The target is a ubiquitin-like domain-containing protein from Sphaeropleales.

Target sequence: MIQLRLRHPNGDIGPFEVVESLTISQVKEVTFSQWPTEGPLSKENPTSASELRILCAGKFLENGKQLKDYRKEMGDPDAGAVVTMHVLVRPAAAGKAAAKDADDAAKQKSGCGCVIC

Starting nanobody binder, numbered sequentially along the chain: EVQLVESGGGLVQAGGSLRLSCAASGRTSSILYIGWFRQAPGKERTFVARIMWGRDVTYYADSVKGRFTISRDNAKNTVYLQMNSLKPEDTAIYYCAAQLLSNPGDDYAYWGQGTQVTVSS

Predicted starting complex, target first:
Amino acid sequence: MIQLRLRHPNGDIGPFEVVESLTISQVKEVTFSQWPTEGPLSKENPTSASELRILCAGKFLENGKQLKDYRKEMGDPDAGAVVTMHVLVRPAAAGKAAAKDADDAAKQKSGCGCVIC
Amino acid sequence: EVQLVESGGGLVQAGGSLRLSCAASGRTSSILYIGWFRQAPGKERTFVARIMWGRDVTYYADSVKGRFTISRDNAKNTVYLQMNSLKPEDTAIYYCAAQLLSNPGDDYAYWGQGTQVTVSS
């Protein structure tokens, strides 16, 4: 079990306790379920979990992978540790097919050389 | 450490309506989904509907779409299943179940004891 905190430019979500066997898709679903209905974060309210992008140590995390696949990026956390990742809401301009493909977009690999936030 | 108590079951005529309640207690902040399941005699337990605890995101089995509505009352920590246009094939024990934020996939960790729904024609 780890404590997961999602940091957005408009504020933090969590921390919430999760098993490391969660897939990144499941992390997005949990984060979406906890998205505030009021305050600064509500101004960028996602319409679905699939609009979320999770970033850790400069890397966008892939939907089909598990949190435990990213232990190095998380800093090999101890049980109960708070792990902070970054979350972004995908712009609404993407089409249906592009939205689903963009969750795992390979171009993020080329553009994620900097660790910001 | 989540506890679920169903209520509202009973005998109803075909074409009638019934509302089931699932009262949640304990660490309800840990809940991702509350789901309803049903089990007819001699059959496997099957999915009916689910609602995300934090959002009005709902899913229904095809056999109940348009007839059943799942909803949530945040103030009461209670999930409802409004069942309209009931048919004899809806006869079953109805269970509510909780899927946790921390728990992956289709694994529902906590279950109620069930409430009987009988639809006579």

Every structure and binding effect below is a computed prediction, and none has been measured.

True or false: the p.Met52Lys variant is predicted to bind the target less tightly than the starting design does.

Prediction: True, far less tightly. Binder Met52, in CDR2, rests against Phe32 and Ser33 of a target helix. With lysine there, no reliable binding pose emerges. Methionine is flexible and nonpolar, a good match for an aromatic ring, whereas lysine's charged tip is probably costly to shield from water. The starting design remains the best so far.

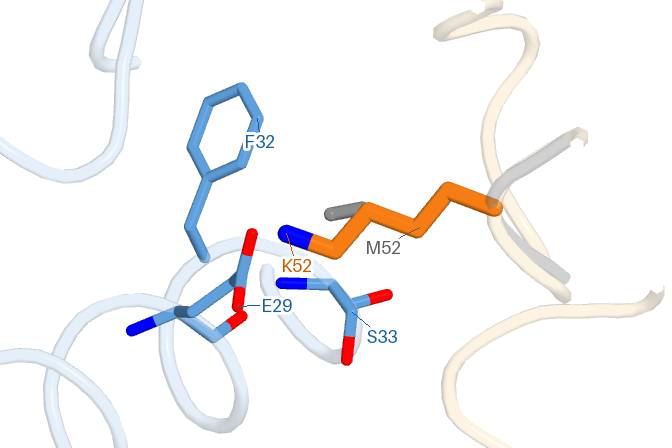
The p.Met52Lys swap laid onto the earlier pose near target Glu29, Phe32 and Ser33, with the old side chain gray, the new one orange and target residues blue. Here and below, any dashes link polar atoms that lie close in one sampled model; the text follows the consensus of the predictions, so the two can differ.

Does p.Pro104Ala improve predicted binding to the target?

Prediction: Yes. Binder Pro104, in CDR3, lies against target Val19, Leu22 and Gln26, while alanine keeps only the Gln26 contact. The gain therefore does not come from touching more of the target. A smaller residue without proline's backbone constraint may let the loop settle more comfortably. The swap is carried forward.

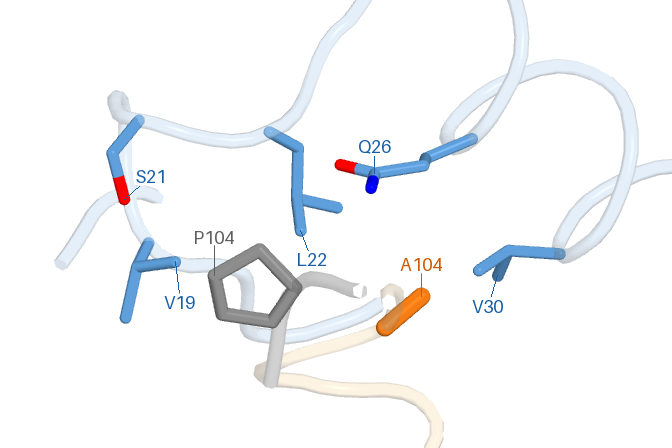
The p.Pro104Ala swap beside target Val19, Leu22 and Gln26.

True or false: p.Gln99Glu is expected to cost the binder some of its binding.

Prediction: True, binding is lost relative to the best design so far. Neither glutamine nor glutamate at this CDR3 position makes a lasting contact with the target, so the contacts do not explain the result. The added negative charge might disturb the loop itself. Gln99 stays.

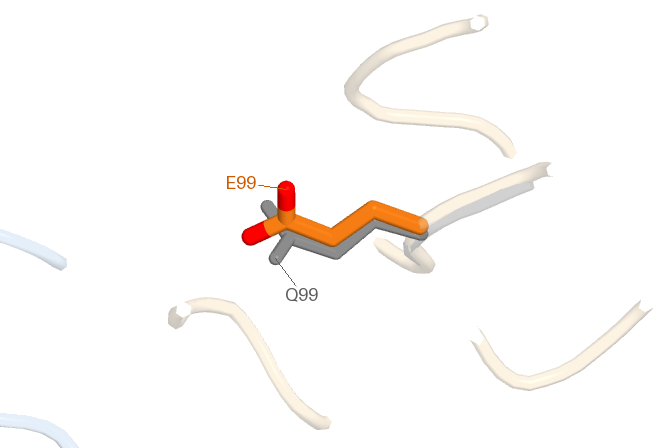
The p.Gln99Glu swap, with no target residue near enough to draw.

Does p.Leu101Phe compromise modelled binding?

Prediction: Yes, binding is compromised. Phenylalanine at this CDR3 position meets target Val30 and Gln34, as leucine does, but the pose shifts. Binder Leu32 gains contact with target Glu29, and binder Asn103 and Gly105 form backbone hydrogen bonds to target Gln26. Meanwhile, target Val19 loses both its backbone hydrogen bond with binder Ser102 and its packing with binder Asn103. The larger ring seems to pull the loop away from Val19, and the new bonds do not compensate. Leu101 is retained.

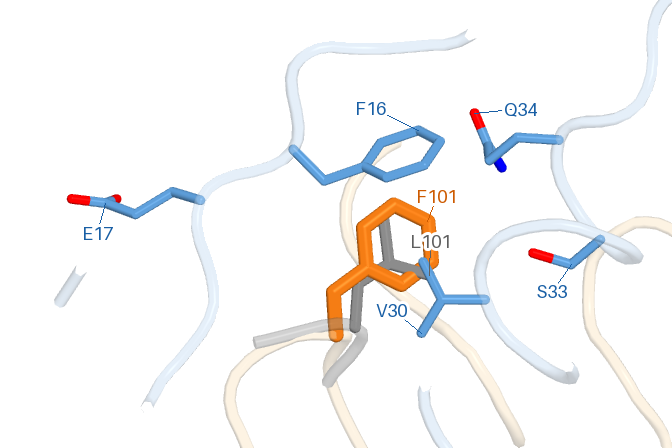
The p.Leu101Phe swap near target Val30 and Gln34, with the old binder laid onto the new pose.

Is the interaction with the target likely to be reinforced by p.Leu32Pro?

Prediction: No, it is likely to be severely undermined. Binder Leu32, in CDR1, makes a hydrophobic contact with target Val30, and the proline variant has no dependable pose. Proline reaches less far, restricts the backbone and lacks an amide hydrogen, so it may both remove the contact and distort the loop. The swap is dropped.

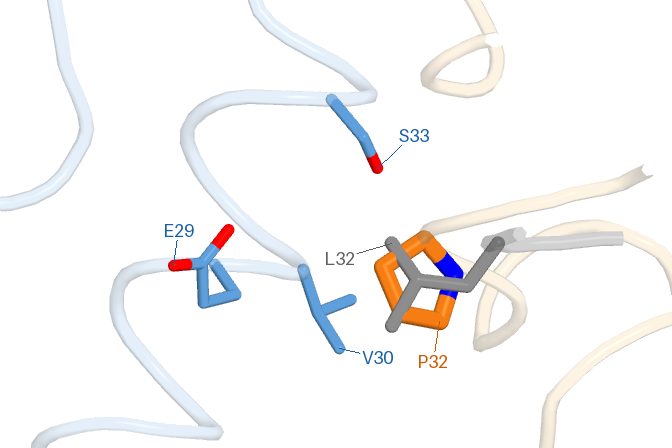
The p.Leu32Pro swap beside target Glu29, Val30 and Ser33.

Is the p.Tyr33Leu variant expected to be a weaker or stronger partner for the target?

Prediction: Much weaker, it appears. Binder Tyr33, also in CDR1, both leans on target Glu29 and hydrogen-bonds to it. With leucine, the complex cannot be placed with confidence. Leucine offers a carboxylate neither a hydrogen-bond donor nor a flat ring to lie against, which plausibly accounts for the loss. Tyr33 stays.

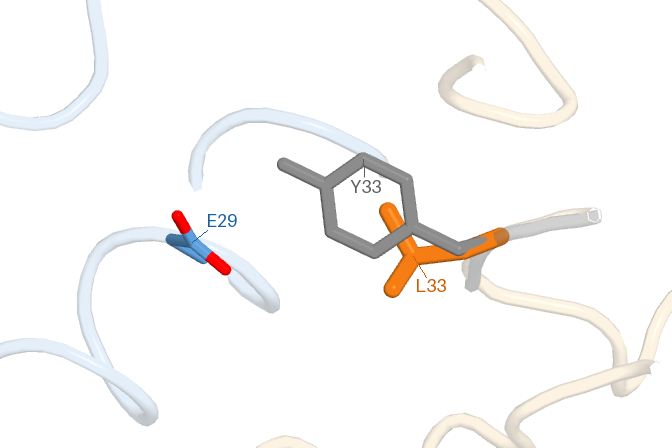
The p.Tyr33Leu swap laid onto the earlier pose beside target Glu29.

True or false: the variant with p.Arg50Lys and p.Gly54Leu is predicted to bind less tightly than the best design so far.

Prediction: False; it binds more tightly. Both swaps are in CDR2. Position 50 keeps its positive charge and has no persistent target contact before or after. Gly54 only grazes target Ser33, and leucine grazes both Ser33 and Gln34. Such faint contacts explain little, and the credit cannot be assigned to either swap alone. Both are carried forward.

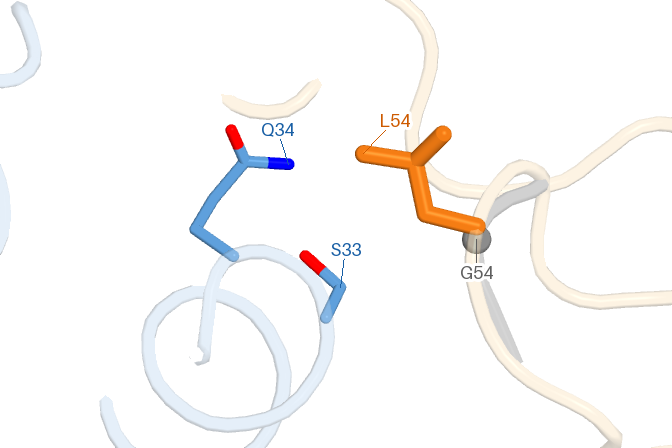
The p.Gly54Leu swap beside target Ser33 and Gln34.

Does p.Leu54Arg improve computed binding?

Prediction: Yes. Where binder Leu54 merely brushes target Ser33 and Gln34, arginine packs against Gln34. Its long, flexible chain and polar tip probably suit this polar part of the helix better than a branched hydrocarbon does. The best design so far now carries Lys50, Arg54 and Ala104.

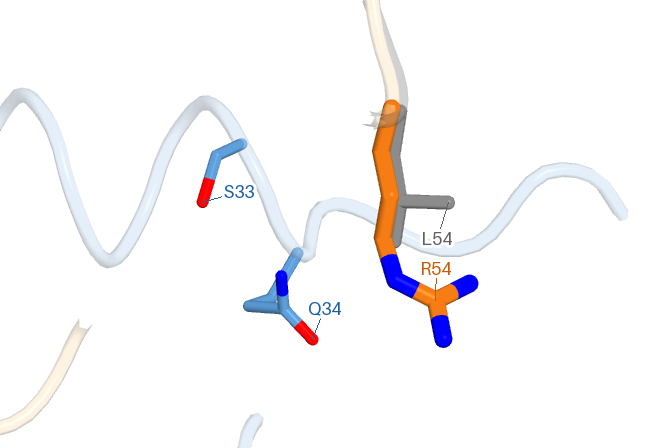
The p.Leu54Arg swap beside target Ser33 and Gln34.

True or false: p.Asn103Phe would cost the binder some of its predicted binding.

Prediction: True, some binding is lost. Binder Asn103, in CDR3, sits against target Val19. Phenylalanine keeps that contact and also reaches target Met1, so the contacts alone do not account for the decline. Asparagine often supports turns, and the loop may favor it over a bulky ring. Asn103 is kept.

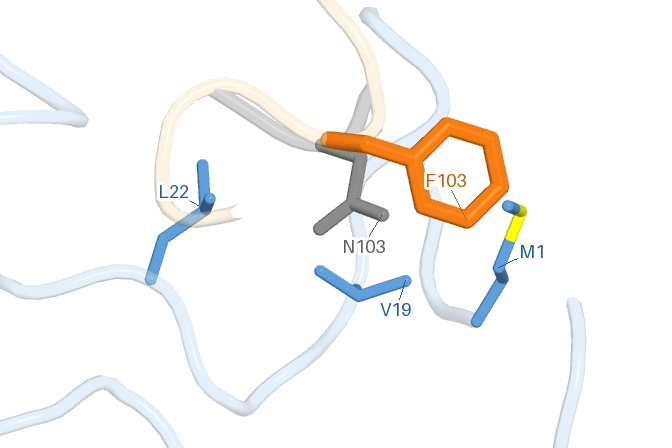
The p.Asn103Phe swap near target Met1, Val19 and Leu22.

Do p.Leu32Val and p.Ala104Pro together compromise modelled binding?

Prediction: Yes, severely. In CDR1, Leu32's packing with target Val30 gives way to a glancing contact between valine and target Ser33. In CDR3, Ala104, which by now rests on target Leu22, becomes a proline that only skims target Val19 and Ser21. Binder Ser102 and Asn103 also lose their hold on Val19. Proline has already fared worse than alanine here, and valine may be too short for its site, but their shares of the loss cannot be separated. Neither is adopted.

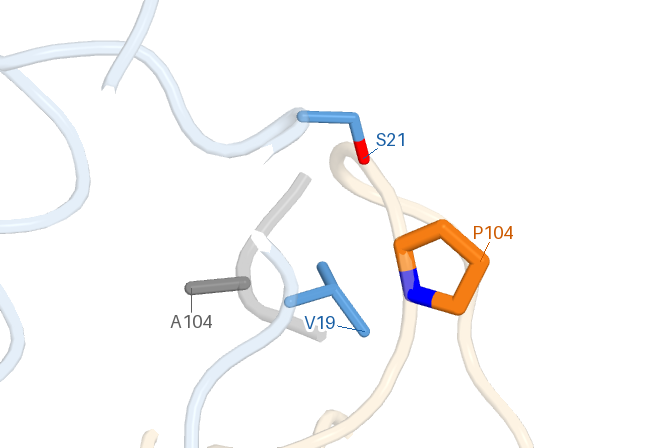
The p.Ala104Pro swap near target Val19 and Ser21, with the old binder laid onto the new pose.

Is the interaction likely to be reinforced by p.Leu101Ile?

Prediction: No, it is likely left about as is. Isoleucine at this CDR3 position preserves leucine's contacts with target Val30 and Gln34. Taken with the phenylalanine result, this suggests that the site suits a medium-sized aliphatic side chain and cares little where it branches. The best design so far keeps Leu101.

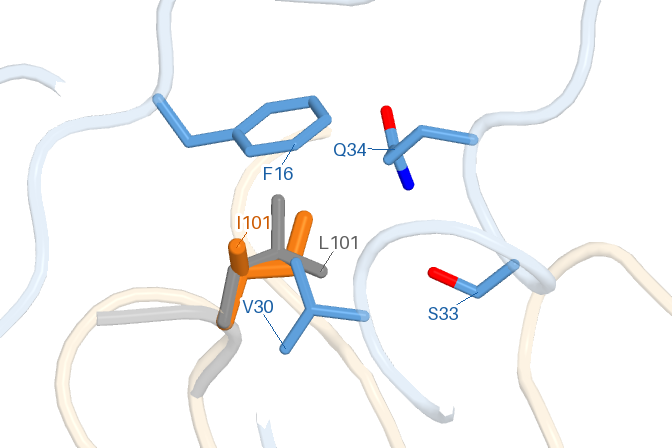
The p.Leu101Ile swap near target Val30 and Gln34.

Is the p.Tyr59Arg variant expected to be a weaker or stronger partner?

Prediction: Apparently neither. Binder Tyr59, in CDR2, has only a marginal contact with target Glu29. The pose shifts with arginine, which makes an equally marginal contact with target Asp103. Opposite charges can attract, but no salt bridge appears, and the position seems too peripheral to matter much. Tyr59 remains.

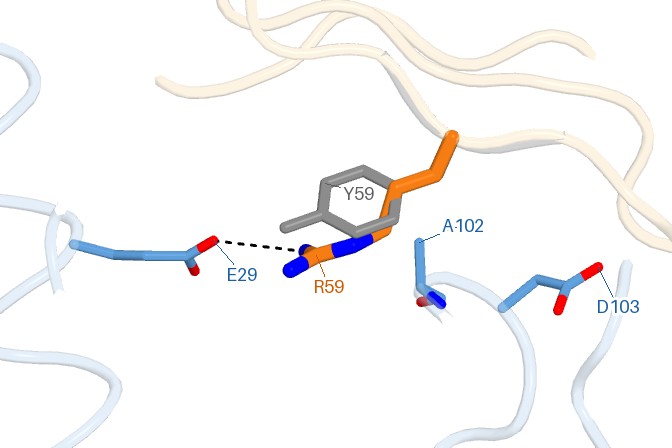
The p.Tyr59Arg swap near target Glu29, Ala102 and Asp103, with the old binder laid onto the new pose.

True or false: the p.Ala104Tyr variant is predicted to bind less tightly than the best design so far.

Prediction: True, and by a wide margin. Tyrosine trades alanine's contact with target Leu22 for packing against target Gln26 and Glu29, plus a hydrogen bond to Glu29. Elsewhere, binder Leu32 leaves target Val30, binder Tyr33 stops packing against Glu29, and binder Ser102 loses its backbone bond with target Val19. The large CDR3 side chain appears to make its own contacts at the expense of more valuable ones. Ala104 stays.

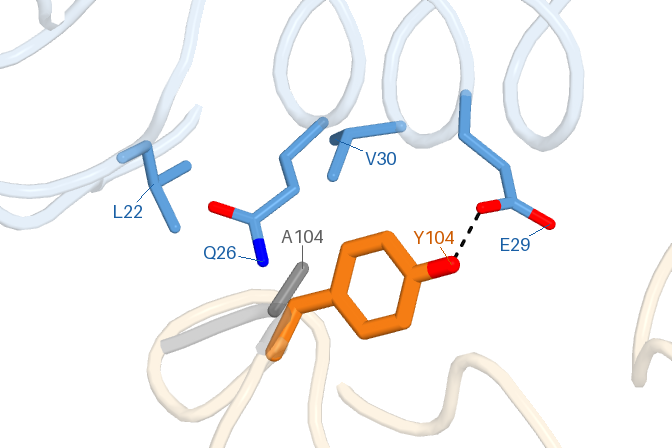
The p.Ala104Tyr swap among target Leu22, Gln26, Glu29 and Val30.

Does p.Gly105Ala improve predicted binding?

Prediction: No, it makes binding worse. Binder Gly105, in CDR3, lightly touches target Gln26, and alanine adds only a light touch on target Leu22. These contacts give no clear reason for the decline. Glycine can adopt backbone angles that are unfavorable for other residues, and the loop may depend on that freedom. The swap is not kept.

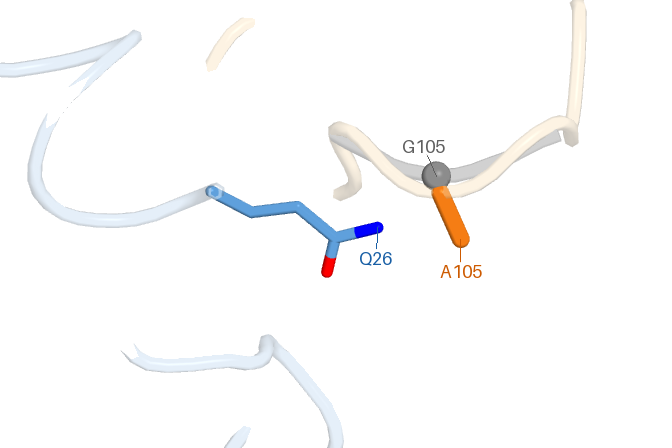
The p.Gly105Ala swap beside target Gln26, with the old binder laid onto the new pose.

True or false: p.Ala104Gln is expected to cost the binder some of its binding.

Prediction: True, a great deal is lost. Glutamine lies against target Val19 instead of Leu22. Its CDR3 neighbors come loose: Leu101 from target Val30, and Ser102 and Asn103 from target Val19, including the backbone hydrogen bond. Proline, tyrosine and glutamine differ chemically, yet all are larger than alanine and all fare worse, which points to limited room. Ala104 is retained.

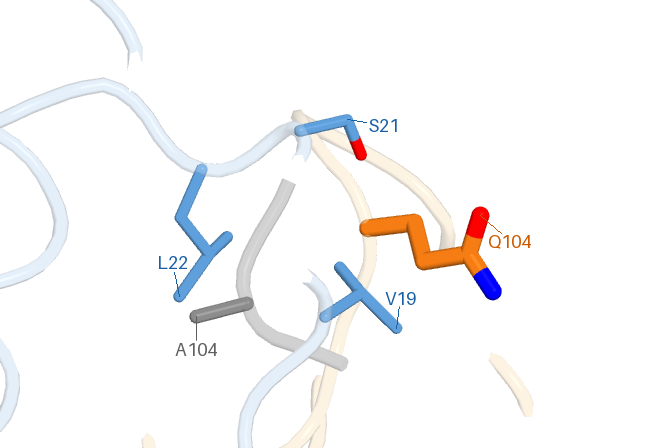
The p.Ala104Gln swap near target Val19, Ser21 and Leu22, with the old binder laid onto the new pose.

Does p.Tyr59Gln compromise computed binding?

Prediction: No, binding is essentially intact. Binder Tyr59's faint contact with target Glu29 disappears, and glutamine forms no steady replacement. Aromatic, charged and neutral polar side chains all perform similarly, so this CDR2 position probably contributes little. The best design so far is unchanged.

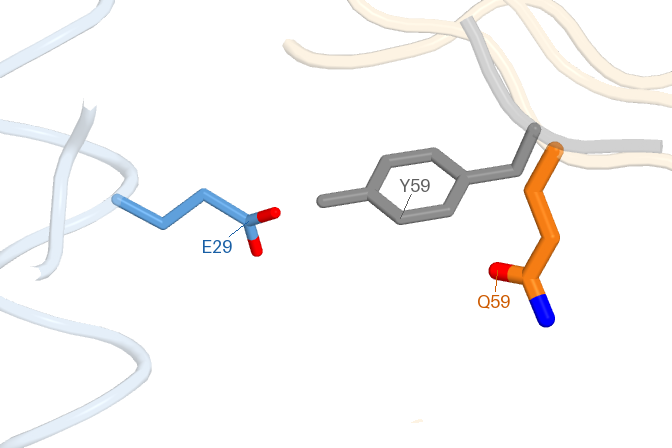
The p.Tyr59Gln swap near target Glu29.

Is the interaction likely to be reinforced by p.Tyr33Lys together with p.Arg54Tyr?

Prediction: No, it is likely to be greatly undermined. In CDR1, Lys33 forms a salt bridge with target Glu29 in place of tyrosine's hydrogen bond and packing. In CDR2, Tyr54 only brushes target Ser33 and Gln34, where arginine packed against Gln34. Binder Met52 gains contact with target Glu29, and binder Ala104 with target Gln26. However, binder Met52 and Arg55 both lose target Ser33, and Arg55 loses its hydrogen bond to the backbone of target Pro46. Neither swap can be blamed alone, but the salt bridge does not rescue the pair, and both are dropped.

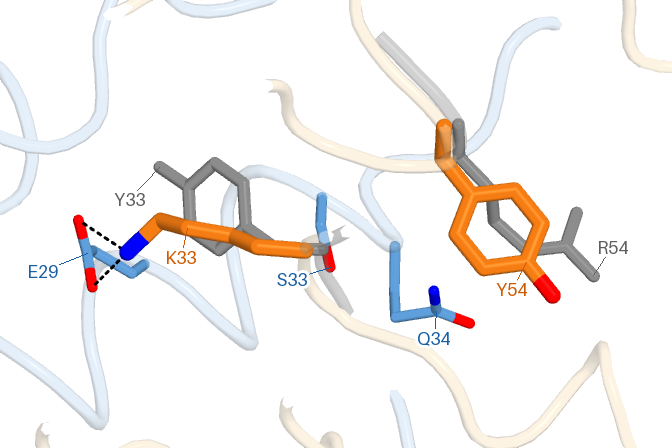
The p.Tyr33Lys and p.Arg54Tyr swaps near target Glu29, Ser33 and Gln34.

The best design overall carries p.Arg50Lys, p.Gly54Arg and p.Pro104Ala. It is predicted to bind far better than the starting design, with a confidently modelled interface.

Final sequence: EVQLVESGGGLVQAGGSLRLSCAASGRTSSILYIGWFRQAPGKERTFVAKIMWRRDVTYYADSVKGRFTISRDNAKNTVYLQMNSLKPEDTAIYYCAAQLLSNAGDDYAYWGQGTQVTVSS

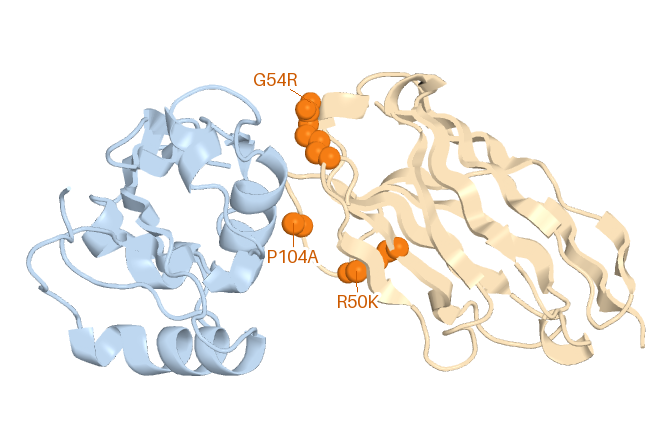
The whole final complex, with the target pale blue, the binder pale orange and the side chains that differ from the start shown as orange spheres.

The predictions favor a binder that covers the target's helical surface from Glu29 to Gln34 while holding on to target Val19. In CDR1, they favor leucine at 32 against target Val30, and tyrosine at 33 to supply both packing and a hydrogen bond to target Glu29. In CDR2, they favor nonpolar methionine at 52 against target Phe32 and Ser33, and arginine at 54 against target Gln34. Binder Val57 and Arg55 also meet target Phe32, and Arg55 hydrogen-bonds to target Asn45 and the backbones of Phe32 and Pro46, though neither position is varied here.

In CDR3, the predictions favor leucine or isoleucine at 101 against target Val30 and Gln34, asparagine at 103 against target Val19, a small alanine at 104 beside target Leu22, and glycine at 105. The backbone hydrogen bond from binder Ser102 to target Val19 looks worth protecting, since every design that loses it has weaker predicted binding. Binder position 59 tolerates varied side chains, and the contribution of Lys50 is unresolved. The predictions disfavor proline at 32, leucine at 33, lysine at 52, glutamate at 99, and added bulk at 101 or 103 to 105, even where that bulk makes new contacts.